User: The target is N-acetylmuramidase: MKAKQKLAAKGGAVGGVVAAILGAVFYMEGGYVNNPRDPGGETNHGITQSVAKSHKEVLATEYGWDGSMKGLSKEMAAEIYIDDYVLKPNFVAFADISPAVTHKLVDAGVNTGVTRPAKWLQQSLNEMSRNGKDYPKIQVDGKVGAGTVNAYKALQKKRGKVAACQVMIKLLDAKQLNHYTSLNMPDFTYGWVANRIGNVPLEACNEDANL

The starting design is a 94-residue minibinder: MTRSDRRKLRRAERLLRRLERTGAFPVIAYFLKLALDYAHLIQAEARRAGPGAELPPATQLAWVFLMMAIEFLFIGYREARRAARRATGRRPPR

Computed backbone of the complex, before any changes:
Amino acid sequence: MKAKQKLAAKGGAVGGVVAAILGAVFYMEGGYVNNPRDPGGETNHGITQSVAKSHKEVLATEYGWDGSMKGLSKEMAAEIYIDDYVLKPNFVAFADISPAVTHKLVDAGVNTGVTRPAKWLQQSLNEMSRNGKDYPKIQVDGKVGAGTVNAYKALQKKRGKVAACQVMIKLLDAKQLNHYTSLNMPDFTYGWVANRIGNVPLEACNEDANL
Amino acid sequence: MTRSDRRKLRRAERLLRRLERTGAFPVIAYFLKLALDYAHLIQAEARRAGPGAELPPATQLAWVFLMMAIEFLFIGYREARRAARRATGRRPPR
């Protein structure tokens, strides 16, 4: 089953939010889809050979992929990005709760790998729980499940939907900023900070009141 | 109007209010407009760079996702319209 079909099963609104977010992420990514030279494989559309092979069954069955990296189309790359950066990390679970938080998670995931923003989300939820007073602390395992989603909903209930979103965007920006400055790569830090921190405006959270 | 009809109407109203309150379609439209504006600027810059310049690979992927977002907008609209029609309890005109 195509990742696009899995999105459609969640509803047209959820699928639309995810697709629009990925469109914006790749516009902002510009030249930041970086595949470090890896002697283990070819790359195309920012996808390595090993990643493409991990989707081989869907690509062959649903897209007619011949298995070559040269034959990896933009549509096949989109399949992989939806699956690996939205569905597998379960960031899609936030798409109809807070599109702005979903946007922040997906953008950070494309830039830093999905485990980091998932852990940053979980850490931030624990920090906002007041040591478990407002809602139970969750495991910081980088796996977004029902516990993580329910903790965010509890934060919304405690603080309000718009305020919860704005605080979460600030916390995720802060953790991402700390990550960039801790890498000690000054030739890249300006670009990362300028383009990835504050990239989701706090006003985007205003729509959460309507959810 | 029967009691059953009133229940269906109230359910339809709750569903429509829920869909309107999601905010998902305005958010989709905002991101789509933003991405299209920036993609247009990138295309203009690529044309100034010289003949045969292609869009950056990331911009090409952005276009794929923007077309997909449009498709999902239509799906969501049809879903909302079908839900509203079922909730009215009225038979379609012949």
């Amino acid at each position: 089953m195509k990742a696009k079909q899995k999105l459609a099963a969640k509803g047209g609104a959820v699928g639309g939010v995810v697709a629009a977010i990925l469109g914006a992420v790749f516009y902002m990514e510009g030249g930041y889809v970086n595949n470090p030279r890896d002697p283990g494989g070819e790359t195309n559309h920012g996808i390595t050979q090993s990643v493409a092979k991990s989707h081989k069954e869907v690509l062959a069955t649903e897209y007619g992929w011949d298995g070559s990296m040269k034959g990896l189309s933009k549509e096949m790359a989109a399949e992989i990005y939806i699956d690996d950066y939205v569905l597998k990390p379960n960031f899609v679970a936030f798409a109809d709760i807070s599109p702005a938080v979903t946007h922040k998670l997906v953008d950070a995931g494309v830039n830093t790998g999905v485990t980091r923003p998932a852990k940053w989300l979980q850490q931030s939820l624990n920090e906002m729980s007041r040591n478990g007073k407002d809602y139970p602390k969750i495991q910081v395992d980088g796996k977004v499940g029902a516990g993580t989603v329910n903790a965010y909903k509890a934060l919304q209930k405690k603080r309000g939907k718009v305020a919860a979103c704005q605080v979460m965007i600030k916390l995720l920006d802060a953790k991402q900023l700390n990550h960039y400055t801790s890498l000690n790569m000054p030739d890249f830090t300006y670009g990362w900070v300028a383009n990835r921190i504050g990239n989701v405006p706090l006003e985007a959270c205003n729509e959460d009141a309507n959810l | 109007m029967t009691r059953s009809d009133r229940r269906k109407l109230r359910r339809a109203e709750r569903l429509l209010r829920r869909l309107e309150r999601t905010g998902a379609f305005p958010v989709i439209a905002y991101f789509l407009k933003l991405a299209l504006d920036y993609a247009h600027l990138i295309q203009a810059e690529a044309r100034r760079a010289g003949p045969g310049a292609e869009l950056p690979p990331a911009t090409q992927l952005a276009w794929v996702f923007l077309m997909m977002a449009i498709e999902f907008l239509f799906i969501g609209y049809r879903e909302a319209r079908r839900a509203a029609r079922r909730a009215t309890g009225r038979r379609p005109p012949r």

How does it sit?

Advisor: Mainly through its second and third helices. Binder Leu61, Phe65, Met68 and Phe72 line helix 3, facing a helical target surface rich in glycine and alanine. On helix 2, Tyr38 and Ile42 meet target Tyr27. All structures and outcomes here are computed predictions, not assay measurements.

User: What does p.Phe72Tyr do to the binder?

Advisor: It is expected to hurt badly. Phe72 lies against target Lys4, Leu7, Ala8, Gly15 and Gly16, and with tyrosine no reliable pose emerges. The added hydroxyl may crowd this close fit.

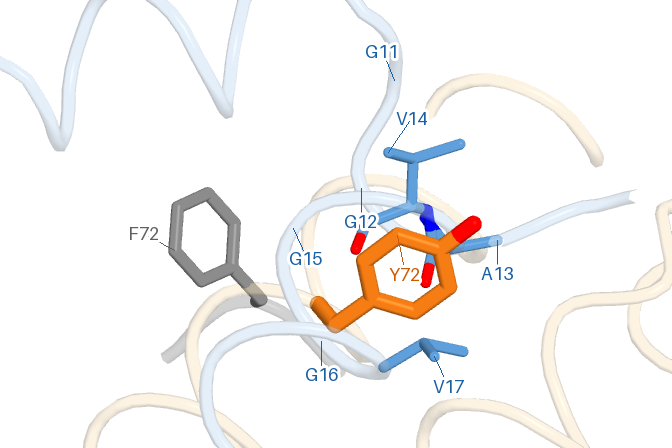
Binder p.Phe72Tyr, with the old side chain gray, the new one orange and target residues, including Gly15 and Gly16, blue. In every panel, a dashed line is a polar contact in that particular model; only those that persist from model to model count as bonds in the text.

User: And p.Tyr38Trp with p.Glu71Ser?

Advisor: The predicted effect is strongly negative. The pair enlarges a ring touching target Tyr27 and removes helix 3's salt bridge to target Lys4. The binder's placement becomes uncertain, and either substitution could be responsible.

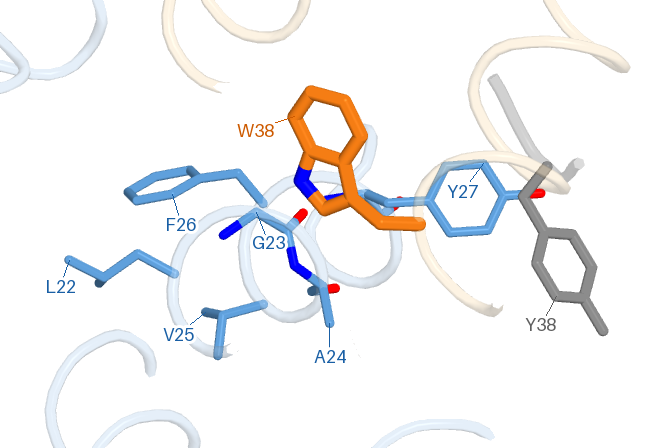
Binder p.Tyr38Trp near target Gly23, Ala24 and Tyr27.

User: What about p.Arg21Ala with p.Tyr38Phe?

Advisor: Little change is predicted, so the start remains the working design. Binder position 21, in helix 1, loses its backbone hydrogen bond to target Leu211. Phe38 still touches target Tyr27 and adds Gly23, suggesting the hydroxyl is dispensable.

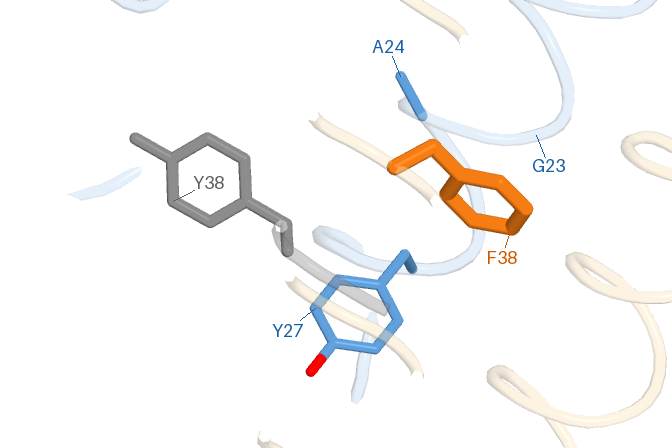
Binder p.Tyr38Phe beside target Gly23, Ala24 and Tyr27.

User: How does p.Ile42Ala fare?

Advisor: This is expected to hurt considerably. Ile42 rests on target Tyr27, and the alanine design has no dependable pose. A methyl group is probably too short to cover that ring.

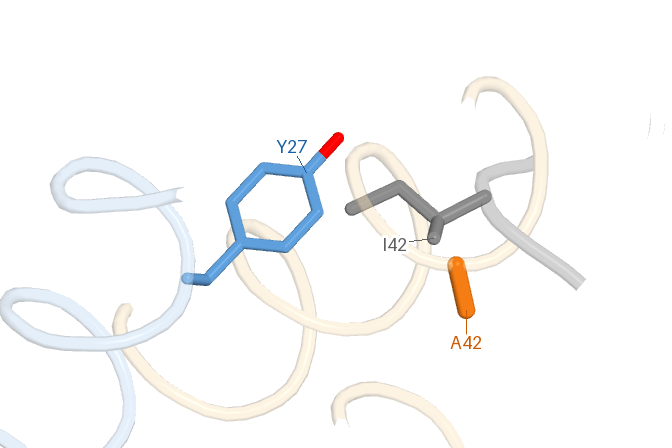
Binder p.Ile42Ala beside target Tyr27.

User: And p.Phe72Thr?

Advisor: A large negative effect is predicted. Threonine replaces the ring lying over target Gly15 and Gly16, and the binder cannot be placed reliably. The starting design may depend on that broad contact.

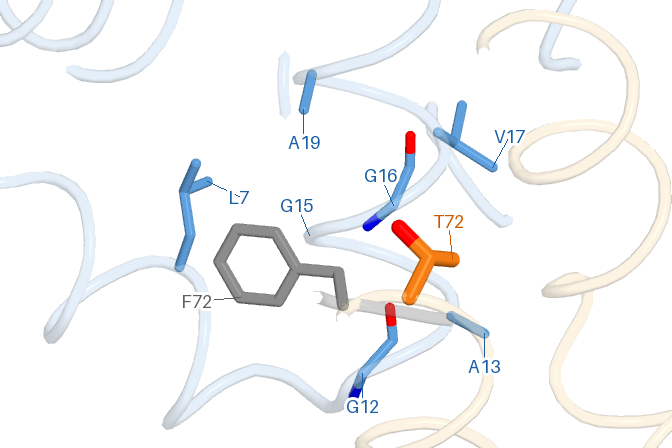
Binder p.Phe72Thr near target Leu7, Gly15 and Gly16.

User: What of p.Ala58Leu with p.Phe72Ser?

Advisor: Together they are expected to hurt greatly. Ala58, in helix 3, only grazes target Phe26 and Gly30. Leucine adds bulk there while serine removes the ring at 72. No trustworthy pose remains, and their effects cannot be separated.

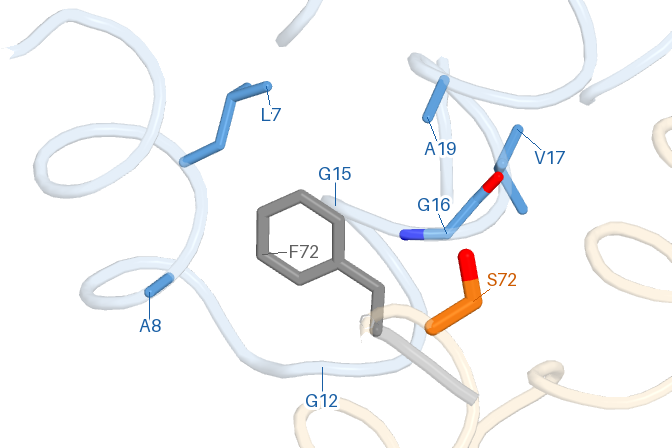
Binder p.Phe72Ser near target Leu7, Ala8, Gly15 and Gly16.

User: What does p.Leu61Pro do?

Advisor: Its predicted effect is sharply negative. Leu61 nestles against target Phe26, Lys74 and Tyr81, whereas the proline design has no clear placement. Proline lacks a backbone amide hydrogen, so it may distort helix 3 as well as sacrifice packing.

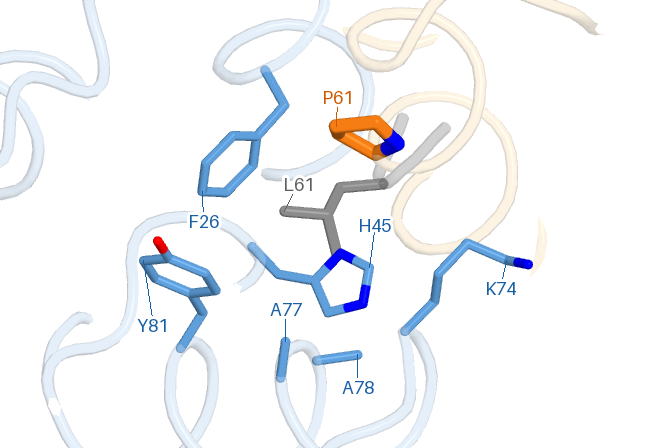
Binder p.Leu61Pro near target Phe26, Lys74 and Tyr81.

User: And p.Glu20Gln?

Advisor: It is expected to help greatly, and this becomes the working design. Glu20, in helix 1, only brushes target Asn210, and glutamine makes no lasting contact. Elsewhere, binder Val27 trades target Pro99 and Glu207 for Leu211, binder Tyr30 gains target Glu207, binder Phe31 gains target Val17, and binder Ile28 leaves target Gly16. Removing a negative charge might ease the approach to target Glu207, but the contacts do not establish a cause.

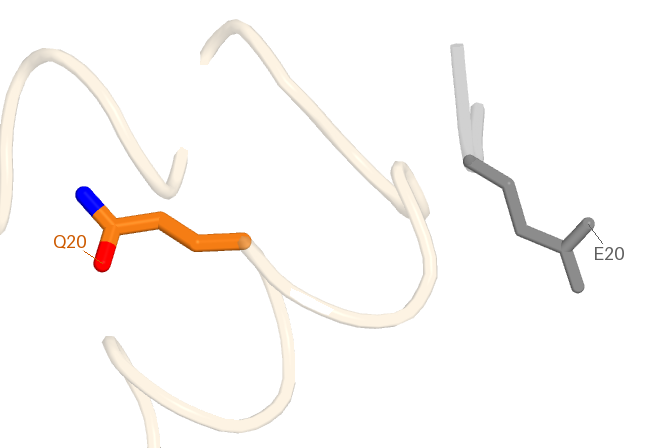
Binder p.Glu20Gln, with no target residue near enough to draw.

User: What about p.Ile42Ala with p.Phe65Lys?

Advisor: The pair has a strongly negative predicted effect. Alanine shortens the side chain covering target Tyr27, while lysine puts a charge where Phe65 meets target Leu22, Gly23, Phe26, Ala78 and Ile82. Either could explain why no reliable pose appears.

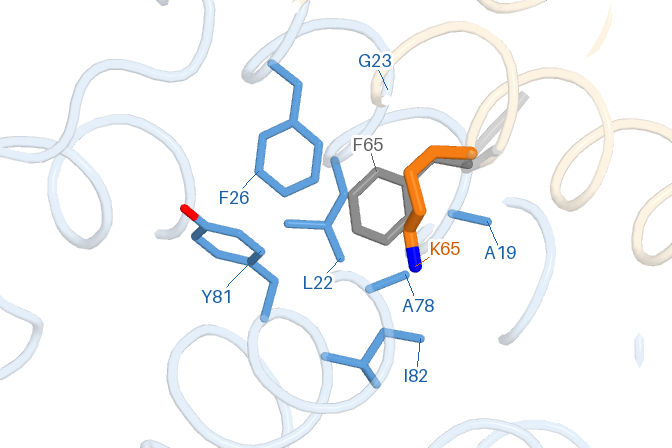
Binder p.Phe65Lys among target Leu22, Phe26, Ala78 and Ile82.

User: And p.Phe65Val alone?

Advisor: That is expected to hurt severely too. Valine is nonpolar, yet the pose is again uncertain. Spanning the patch from target Phe26 to Ile82 probably takes a larger side chain, and valine also suits helices less well.

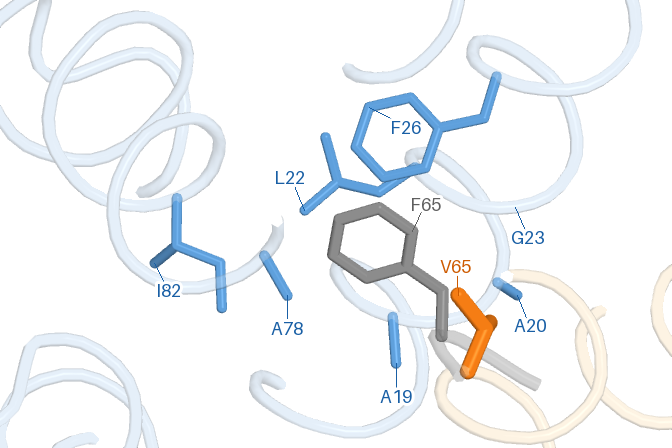
Binder p.Phe65Val among target Leu22, Phe26 and Ile82.

User: How does p.Ala58Asn fare?

Advisor: The predicted effect is large and negative. In the working design, Ala58 touches target Glu29. Asparagine meets target Gly30 instead, and binder Thr59 gains target Tyr27. A bulkier side chain may fit poorly here, though these contacts hardly explain so large a drop.

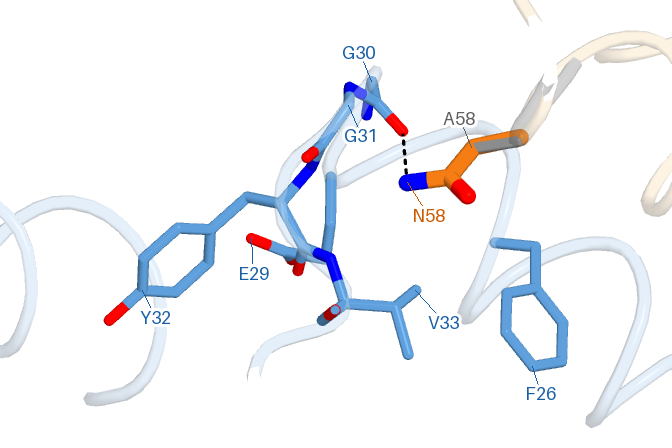
Binder p.Ala58Asn near target Phe26, Glu29 and Gly30.

User: What of p.Leu34Phe with p.Ile75Lys?

Advisor: They are expected to help, and both join the working design. Leu34, in helix 2, scarcely reaches target Ala20, whereas phenylalanine covers target Ala20, Ala24 and His103. In helix 3, Lys75 keeps isoleucine's contact with target Gly12. The ring plausibly fills space above the small alanines, but neither substitution can be credited alone.

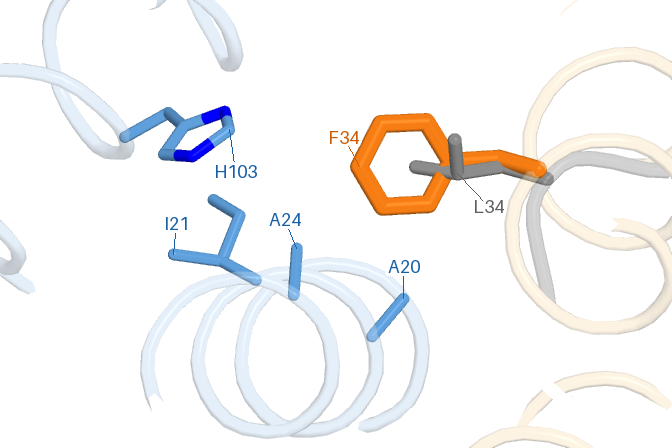
Binder p.Leu34Phe beside target Ala20, Ile21, Ala24 and His103.

User: And p.Phe31Ile with p.Phe34Arg?

Advisor: The predicted effect is about neutral, and neither is kept. At binder position 31, in helix 2, isoleucine retains target Val17 but loses Pro99. Arg34 holds none of the ring's contacts, while binder Phe72 gains target Gly12. The contacts leave this tolerance unexplained, and it cautions against treating Phe34 as essential.

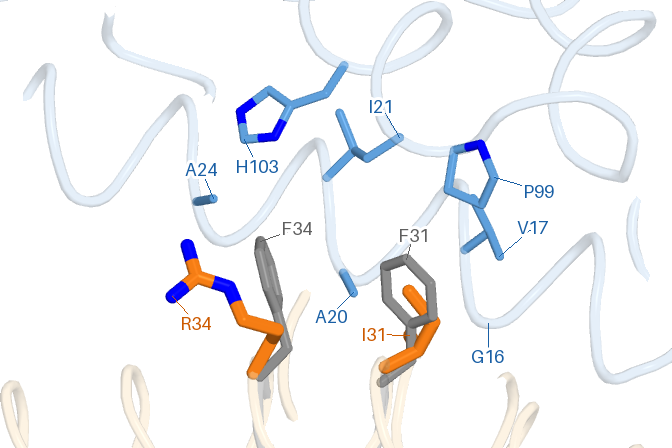
Binder p.Phe31Ile and p.Phe34Arg near target Val17, Ala20, Pro99 and His103.

User: What does p.Phe72Asp do?

Advisor: It is expected to make little difference, so Phe72 stays. Of the ring's contacts, aspartate keeps only target Gly15, and binder Met68 loses target Ala19. The substitutions adopted since the start may make the ring less necessary, but both the replacement and the background differ from the earlier designs, so the cause is unresolved.

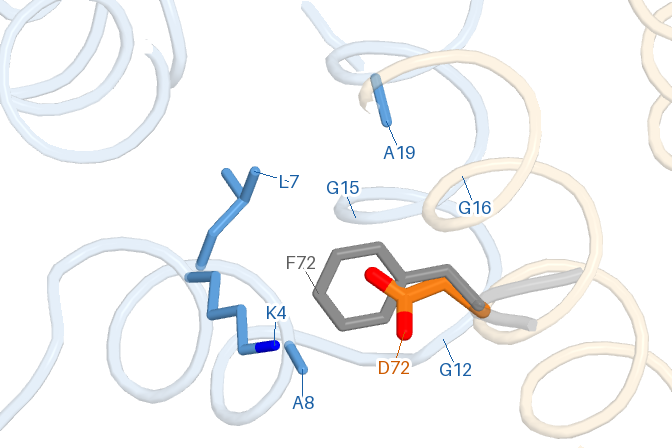
Binder p.Phe72Asp near target Lys4, Gly15 and Gly16.

User: How about p.Tyr30Phe?

Advisor: It is expected to hurt substantially. Tyr30, in helix 2, leans on target Glu207, and phenylalanine leaves no convincing pose. Only the hydroxyl is removed, so its polarity may suit that acidic neighbor, although no specific hydrogen bond is identified.

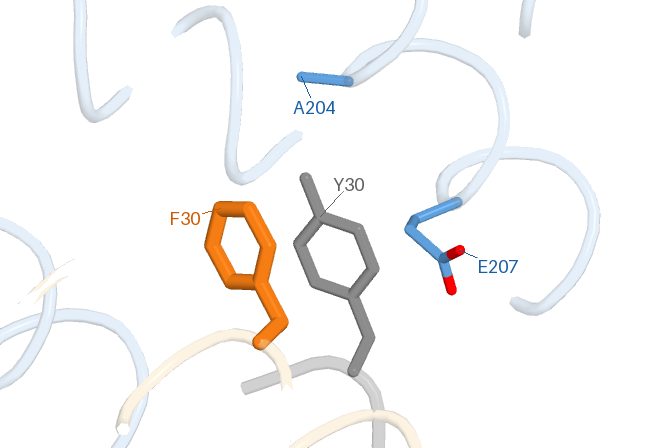
Binder p.Tyr30Phe beside target Ala204 and Glu207.

User: And p.Met68Glu?

Advisor: Essentially no change is predicted, and Met68 stays. Methionine touches target Lys4, Ala19 and Ile82, while glutamate keeps only that lysine and forms a salt bridge with it. The charge pairing may offset the lost nonpolar packing.

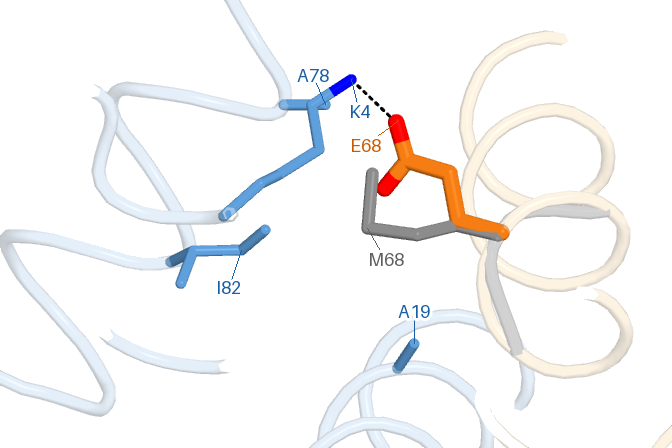
Binder p.Met68Glu near target Lys4, Ala19 and Ile82.

User: Which design comes out best overall?

Advisor: The one carrying p.Glu20Gln, p.Leu34Phe and p.Ile75Lys: MTRSDRRKLRRAERLLRRLQRTGAFPVIAYFLKFALDYAHLIQAEARRAGPGAELPPATQLAWVFLMMAIEFLFKGYREARRAARRATGRRPPR

Their combined predicted effect is strongly positive relative to the start, and the interface is modelled with confidence.

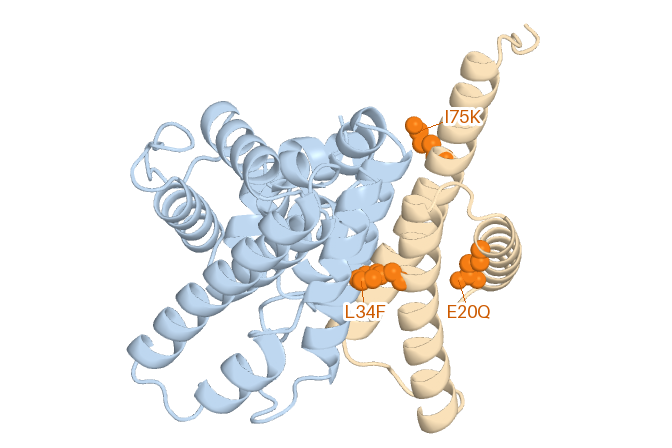
The whole final complex, with the target pale blue, the binder pale orange and side chains that differ from the start as orange spheres.

User: What does this target want from a binder?

Advisor: The predictions favor two helices laying substantial nonpolar side chains across it. Binder Leu61 and Phe65 cover the patch around target Phe26, while binder Ile42 and a ring at 38, tyrosine or apparently phenylalanine, cover target Tyr27. At the edges, they favor binder Tyr30 with its hydroxyl, a small alanine at 58, and glutamine over glutamate at 20.

Binder Phe34 and Lys75 are favored as a pair, although positions 31 and 34 tolerate a joint change. Position 68 accepts methionine or glutamate. Phenylalanine is the safest choice at 72, where tyrosine and threonine fare poorly in the starting design but aspartate is tolerated in the final one. The predictions argue against shrinking binder residues 42 or 65, placing proline at 61 or asparagine at 58, and combining Trp38 with Ser71.